# Editing a minibinder against a bacterial response regulatory domain

The target was a bacterial protein containing a response regulatory domain, and the sequence used may be only one domain of it. The site comprised a helical face and the loops beside it.

Target sequence: MIILRYLYGSPIYLIKKENPMNDKFMSDKIRVMVIDDEVHMVHLISRMLEGFGFVPIESGSGKNALNILDEMLERDEILPDIITCDISMPNINGYEFLTIVKENPKLAHIPIIMLTAMGQMSEAKHAKEMGASDYITKPFSAMSLVDILREHVSK

Starting binder, 69 residues: MSPEEVFERLPEEDRETLRRMARRDEVDPRELQRFNLIAGLPLNDRNDLRAVEPMRRFLREFKRWLRSQ

Computed backbone of the complex, before any changes:
């Protein structure tokens, strides 16, 4: 596992979790769409998620994320199992993205975790009223993000 | 753990990112998140804001150390 060369303080790359369904290992990877307008942030989150056995689907904007979802629907492709979405993005922000997805009956089932800054708590609470599954405040650790993803995917 | 110990364990891609961050003393919120993901430092439970200032202080110390190299 090449993970050992990356992070001392992050044993998450050293841990290969036993798959509870070893006989069906290839069919159960969790697909996570990661939406943030900062390209390096998307890269860092995706790299971390891969280390935990997730399959990231990256997007640098709310609009690009919607285009990807529309193409997946058109092609009858497998949709993401869960989405993480930053609130503060230009053009289509995370709140607008949430609204569009939850108003689409073919996408509304996908859990959405909002990534919030401190001081955006009222927006996060309102997003939860609009159908977001949860929120997490930046800065967050790898383990905190993974825990919240696992909580909402297994529902 | 000291700044040197953190830096020397990172792959070159991450070291280069931290060198660019260190050009300025100011720590903005996005830098703090990027640093946390790069360095893999433990944080308390999610949404626990008490860890934010110690981590910001460490990153500021880290930046100063790196510039002195």
């Amino acid at each position: 596992m090449i993970i050992l060369r990356y992070l001392y303080g992050s044993p998450i790359y050293l841990i290969k979790k036993e798959n509870p369904m070893n006989d069906k290992f290839m069919s159960d990877k969790i697909r996570v769409m990661v939406i943030d307008d900062e390209v390096h942030m998307v890269h860092l989150i995706s790299r971390m998620l891969e280390g935990f056995g997730f399959v990231p689907i990256e997007s640098g904007s709310g609009k690009n994320a919607l285009n990807i979802l529309d193409e997946m629907l058109e092609r009858d492709e497998i949709l993401p199992d869960i989405i993480t979405c930053d609130i503060s993005m230009p053009n289509i922000n995370g709140y607008e993205f949430l609204t569009i997805v939850k108003e689409n009956p073919k996408l509304a089932h996908i859990p959405i975790i909002m990534l919030t800054a401190m001081g955006q708590m009222s927006e996060a609470k309102h997003a939860k009223e609009m159908g977001a599954s949860d929120y997490i405040t930046k800065p967050f650790s790898a383990m905190s993000l993974v825990d919240i993803l696992r909580e909402h995917v297994s529902k | 753990m000291s700044p040197e110990e953190v830096f020397e364990r990172l792959p070159e891609e991450d070291r280069e990112t931290l060198r660019r961050m260190a050009r300025r003393d100011e720590v903005d919120p996005r830098e703090l998140q990027r640093f946390n993901l790069i360095a893999g430092l433990p944080l308390n439970d999610r949404n626990d804001l008490r860890a934010v200032e110690p981590m910001r202080r460490f990153l500021r110390e880290f930046k100063r150390w790196l510039r002195s190299q």

All structures and binding effects described here were predicted by computer, and none was measured experimentally.

In the starting model, the binder's third helix supplied much of the contact. Its L37 and I38 rested on target L44, its Q33 and N36 hydrogen-bonded to the backbone of target F140, and its R30 and R34 formed salt bridges with target E38. Each round edited the best design so far and was compared with it. Below, residues belong to the binder unless marked as the target's.

## 1. L10F/E13H

Loop residue L10 had no stable target contact, while E13, in helix 2, hydrogen-bonded to target H43. With both edited, the modelled interface deteriorated sharply, and no reliable binding pose emerged. Histidine may have been a poor substitute for the carboxylate, although the bulkier F10 could also have been responsible.

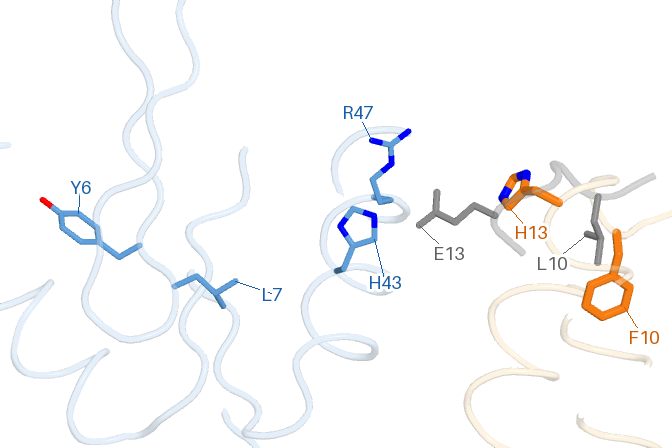
E13H and L10F near target Y6, L7, H43 and R47, with old side chains gray, new ones orange and target residues blue. Dashes in these pictures mark polar contacts in a single prediction; the text goes by what most predictions agree on, which may be fewer bonds.

## 2. D14E/L43I/N44L

D14 in helix 2 formed a salt bridge with target R47. In the loop after helix 3, L43 lay against target F140 and S141, and N44 had no regular partner. The variant was far inferior by the score and could not be placed with confidence. D14E and L43I preserved chemical character, so altered shape or the new hydrophobe at 44 may have mattered.

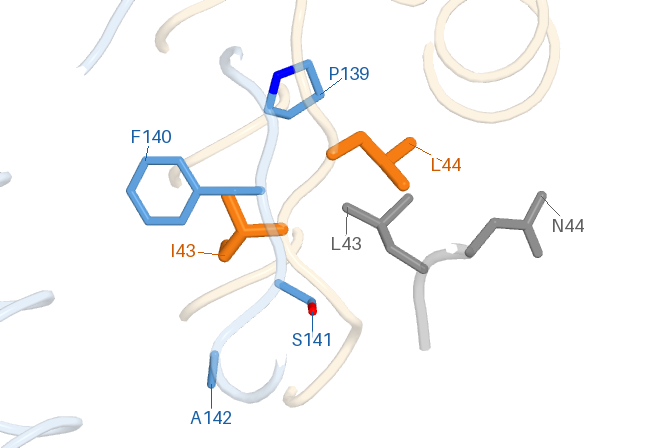
L43I and N44L, overlaid on the earlier pose, beside target P139, F140, S141 and A142.

## 3. P29D/N44E/V52T

P29 in helix 3 and N44 in the loop made no lasting contact, whereas V52 in helix 4 touched target M118 and P139. The modelled interface improved greatly, and all three edits were carried forward.

The binder shifted. D29 grazed target P139, T52 kept only P139, and E44 remained unengaged. Elsewhere, L37 reached target I45, D45 met target F140, and L43 traded its packing on F140 for a backbone hydrogen bond to target S141. R30 lost its packing on target E38, and R34 its salt bridge there. The benefit probably came from this reseating, since the edited residues themselves touched little.

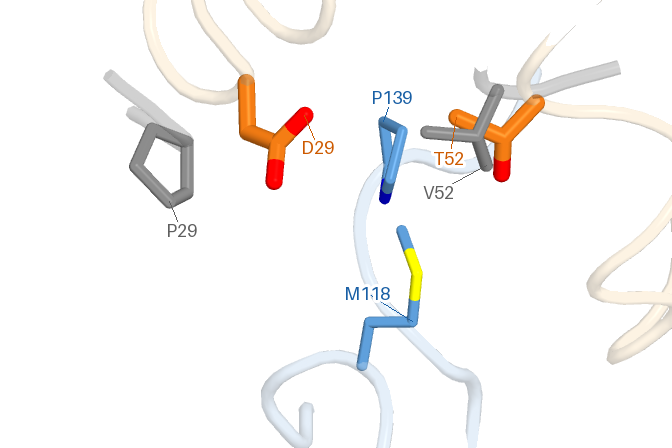
V52T and P29D with target M118 and P139.

## 4. P11S/R30M

P11 was a loop residue without a persistent contact, and R30 in helix 3 paired with target E38. A large deterioration of the modelled interface followed, leaving the pose uncertain. Methionine cannot form that salt bridge, and serine may have loosened a loop stiffened by proline. The two effects were not separated.

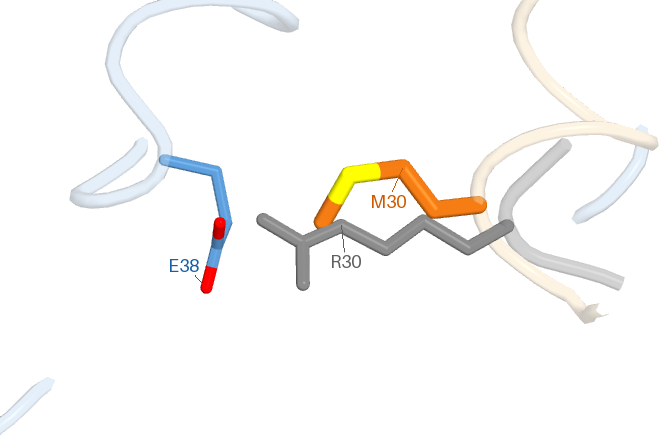
R30M beside target E38.

## 5. R20E/N47E

R20 in helix 2 had no consistent partner. Loop residue N47 lay on target Y135 and hydrogen-bonded to the backbones of target Y135 and T137, with a further bond to T137. The variant was superior by the score and became the best design so far.

Neither glutamate held a contact, but the pose moved again. L41 settled on target G51 and F52, and D29 on target P139, while L43 and D45 lost their hydrogen bonds to target S141 and D45 left target F140. Releasing N47 may have allowed a better hydrophobic fit, though R20E could have contributed.

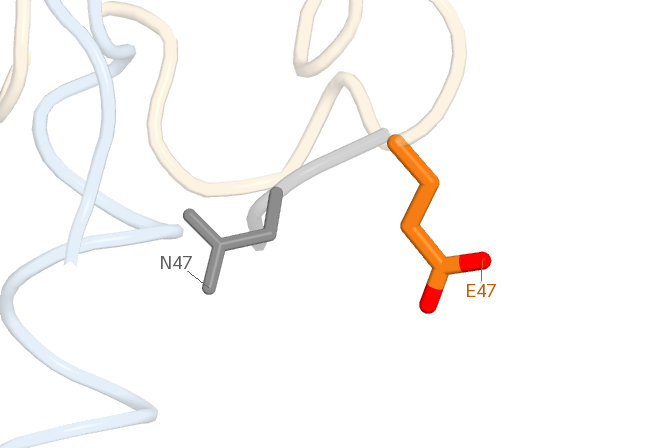
N47E, with the old binder overlaid on the new pose and no target residue near enough to draw.

## 6. Q33M/N36Q/E44P

In helix 3, Q33 and N36 both hydrogen-bonded to the backbone of target F140. Q33 also touched target M41, P139 and F140, and N36 touched F140 and S141. E44 now lay on target F52 and M143. The modelled interface deteriorated severely, with no dependable pose. Methionine lacks an amide, glutamine carries one farther out than asparagine, and proline restricts the backbone, so any of these edits could have been disruptive.

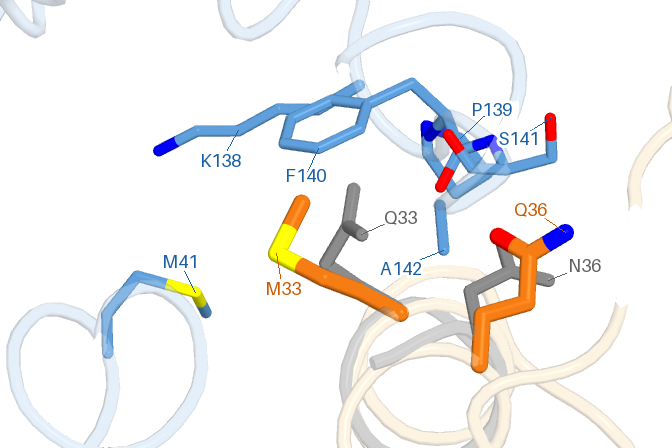
Q33M and N36Q, overlaid on the earlier pose, near target M41 and K138 to A142.

## 7. L32Q/L37E

Both leucines sat in helix 3, L32 against target P139 and L37 against target L44, I45 and M48. By the score, the result was greatly inferior, and the model found no convincing arrangement. Both hydrophobic contacts had received polar replacements, and burying a charge at 37 was plausibly costly.

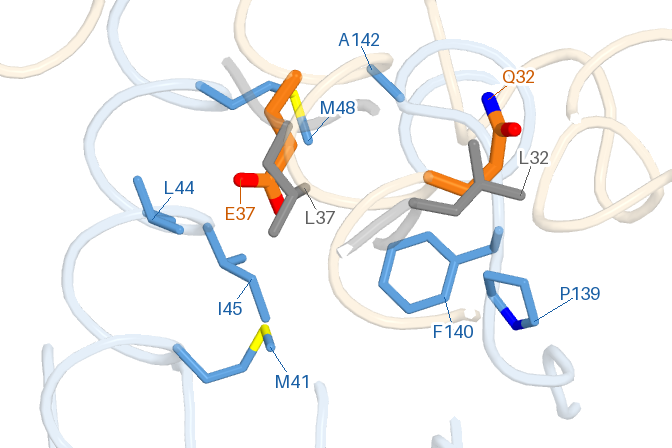
L37E and L32Q, overlaid on the earlier pose, near target L44, I45, M48 and P139.

## 8. R30G/E44T/R50T

R30 paired with target E38, and E44 covered target F52 and M143. Loop residue R50 lay along target M143 and formed a salt bridge with target D147. The modelled interface deteriorated markedly, and its geometry was unresolved. The shorter replacements could supply neither salt bridge, and glycine may also have weakened helix 3.

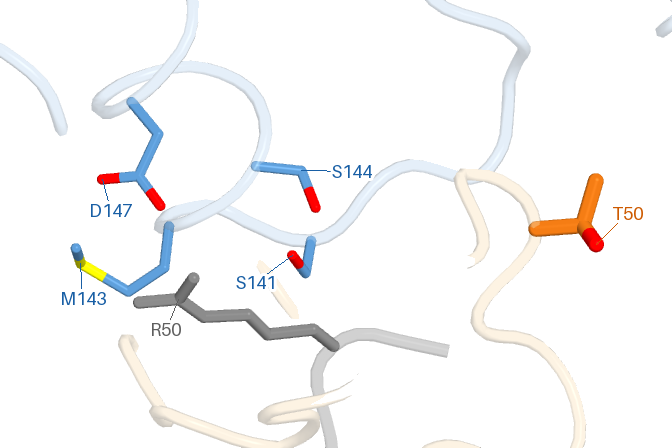
R50T, overlaid on the earlier pose, near target S141, M143, S144 and D147.

## 9. L41V/T52P

Loop residue L41 rested on target G51 and F52, while T52 only brushed target P139. The modelled interface was essentially unchanged, and the edits were not kept. V41 and P52 retained those contacts, although R50 lost its packing on target M143. A smaller hydrophobe apparently sufficed at 41.

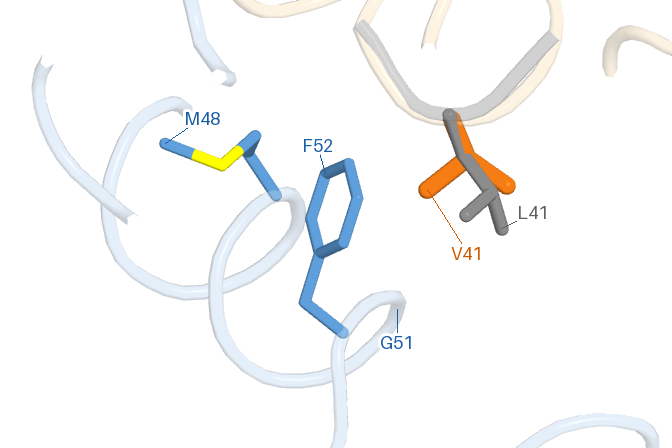
L41V with target M48, G51 and F52.

## 10. L37N/L41I

L37 contacted target L44, I45 and M48, and L41 contacted target G51 and F52. This pair proved far inferior by the score, yielding no trustworthy pose. Because 41 had tolerated the similarly branched valine, the likelier cause was polar asparagine facing the hydrophobic patch.

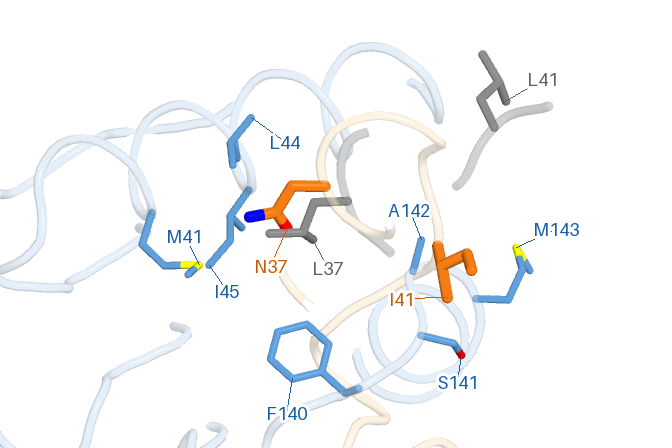
L37N and L41I, overlaid on the earlier pose, near target M41, L44, I45 and F140 to M143.

## 11. T17E/E44Q

T17 in helix 2 had no sustained contact, and E44 lay against target F52 and M143. The modelled interface improved, and both edits were carried forward. E17 packed against target H40 and hydrogen-bonded to it, while Q44 kept the existing contacts. The longer side chain at 17 may have added an anchor, and a neutral residue at 44 may have suited its nonpolar neighbours. Neither edit was tested alone.

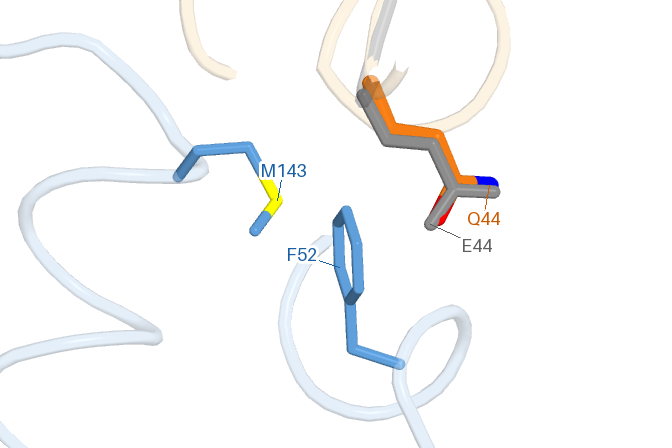
E44Q with target F52 and M143.

## 12. Q33M/Q44I

Q33 touched target M41, P139 and F140 and hydrogen-bonded to the F140 backbone, while Q44 touched target F52 and M143. The variant scored as far inferior. In a shifted pose, both new residues kept their packing partners and M33 added target K138, but the hydrogen bond was gone. Extra hydrophobic contact apparently did not replace that bond, although the branched I44 may have shared responsibility.

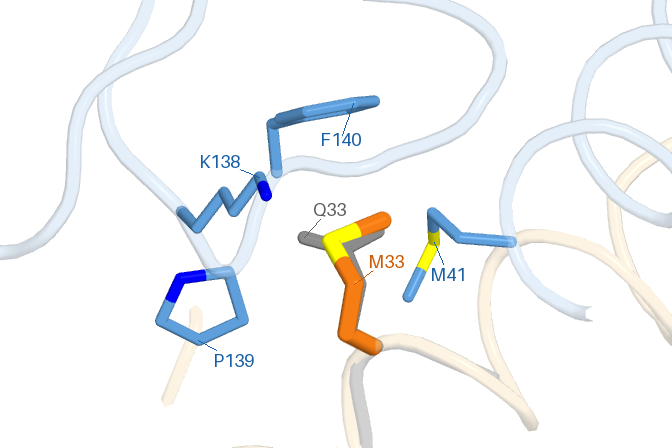
Q33M with target M41, K138, P139 and F140.

## 13. P11Q/I38Y

P11 made glancing contact with target R47, and I38 in helix 3 leaned on target L44. The modelled interface deteriorated steeply, and the binder's position became uncertain. Tyrosine may have been too large at 38. However, this variant also removed the proline at 11, as in round 4.

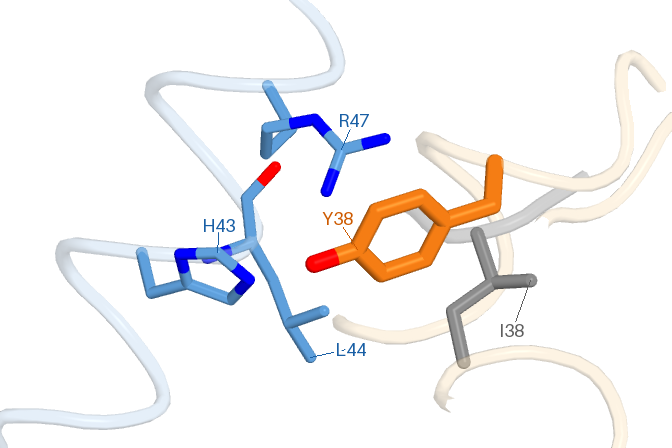
I38Y, overlaid on the earlier pose, near target H43, L44 and R47.

## 14. E13R/L37F/Q44D

E13 hydrogen-bonded to target H43 and formed a salt bridge with target R47. L37 occupied the target's L44, I45 and M48 patch, and Q44 lay on target F52 and M143. The combination was much inferior by the score, with no credible pose. Possible causes included repulsion between R13 and target R47, crowding by F37, and a short, charged D44 beside nonpolar residues.

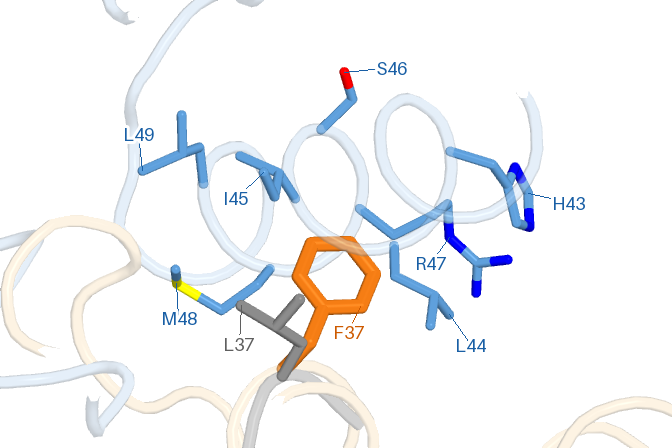
L37F, overlaid on the earlier pose, beside target residues H43 to L49.

## 15. D14P/L49Q

D14 now only skimmed target R47, and loop residue L49 only skimmed target S141. The modelled interface deteriorated greatly. The pose moved and neither new residue held a contact, while E13 lost its hydrogen bond to target H43 and E17 left target H40. Proline may have distorted helix 2 and displaced both glutamates, though L49Q was not excluded as a cause.

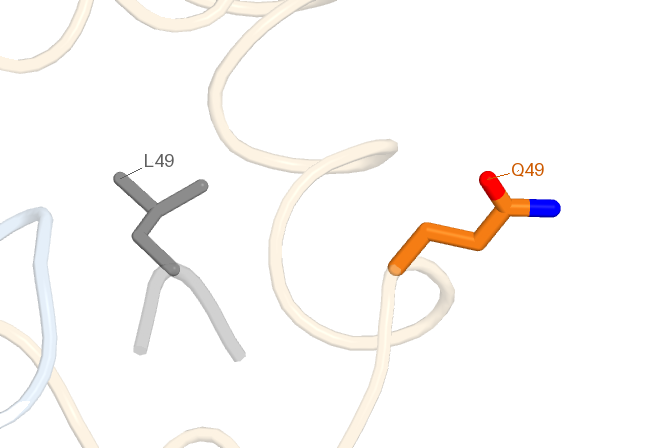
L49Q, with the old binder overlaid on the new pose and no target residue within drawing range.

## 16. L37W/R50L

L37 sat on target L44, I45 and M48, while R50 engaged target M143 and D147. The score placed the variant as far inferior, and no pose was well supported. Tryptophan probably exceeded the room at 37, and leucine could not pair with target D147.

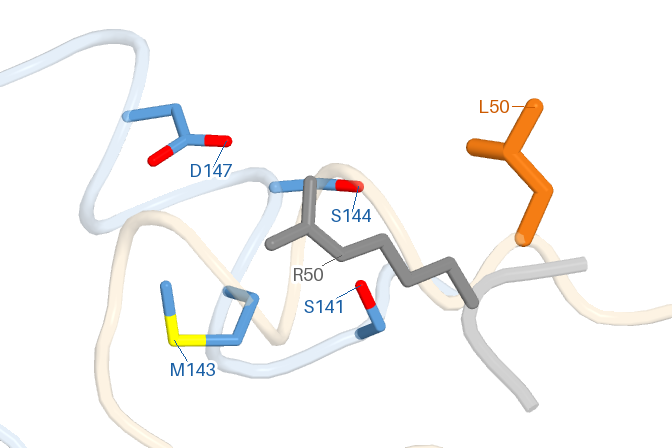
R50L, overlaid on the earlier pose, near target S141, M143, S144 and D147.

## 17. Q33E/T52A

Q33 held its hydrogen bond to the target F140 backbone amid contacts with M41, P139 and F140, and T52 lightly touched target P139. The modelled interface deteriorated.

E33 kept target M41 and formed a salt bridge with target K138, but lost P139 and F140. A52 still grazed P139. D29 lost its packing on that proline, and L37 exchanged target M48 for M41. The salt bridge seemingly did not compensate for the backbone bond, although T52A was not assessed separately.

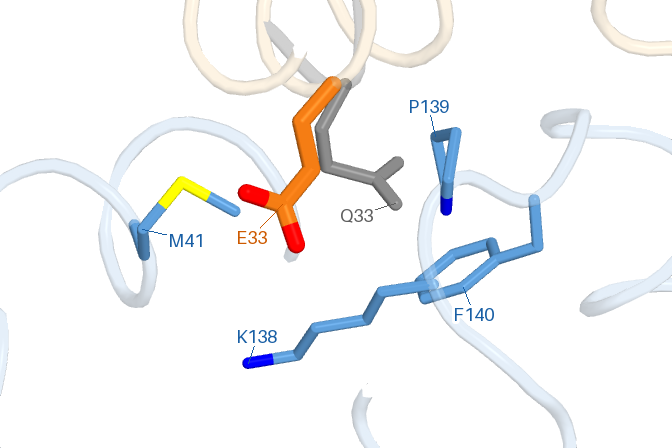
Q33E with target M41, K138, P139 and F140.

## 18. L41V/Q44K

L41 lay on target G51 and F52, and Q44 on target F52 and M143. The variant was comparable by the score and was not adopted. Both replacements preserved those contacts. Lysine's methylene chain presumably packed much as glutamine's did, leaving its charge exposed.

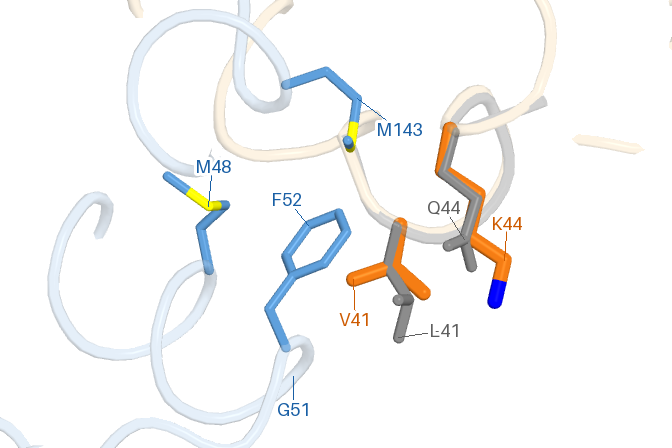
L41V and Q44K with target M48, G51, F52 and M143.

## What the predictions favored

The best design overall came from round 11 and carried T17E/R20E/P29D/N44Q/N47E/V52T. It was far superior to the start by the score, and its interface was predicted with confidence.

Final sequence: MSPEEVFERLPEEDREELREMARRDEVDDRELQRFNLIAGLPLQDREDLRATEPMRRFLREFKRWLRSQ

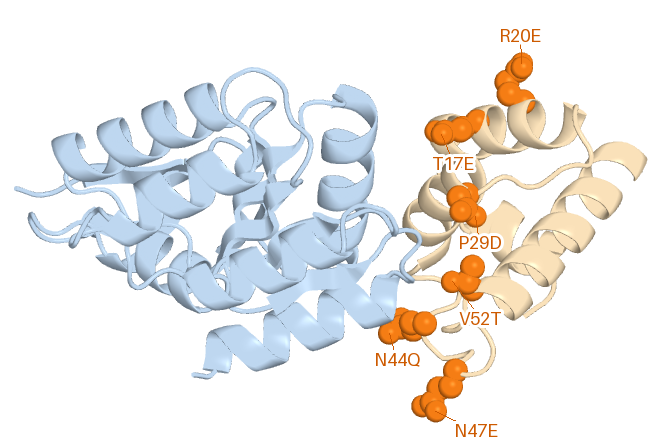
The final complex, with the target pale blue, the binder pale orange and side chains that differ from the start as orange spheres.

Edits were always combined, so preferences at single positions remain inferences. The predictions favored a core on helix 3, with medium-sized aliphatic residues at 37 and 38 against the target's hydrophobic helix face and L32 against target P139. Every variant with a polar, charged or aromatic replacement for L37 fared much worse. Alongside, the amides of Q33 and N36 secured the target F140 backbone, and variants with methionine or glutamate at 33 lost ground.

The following loop was more permissive. Leucine or valine served at 41 against target G51 and F52. Position 44, over target F52 and M143, accepted long polar side chains: glutamate, glutamine or lysine.

Around the rim, the models favored complementary polar partners: E13 for target H43 and R47, E17 for target H40, R30 for target E38, and R50 for target D147. They argued against removing these partners, putting proline at 14 in helix 2, adding bulk at 37 or 38, or trading the F140 backbone hydrogen bonds for extra packing or a salt bridge.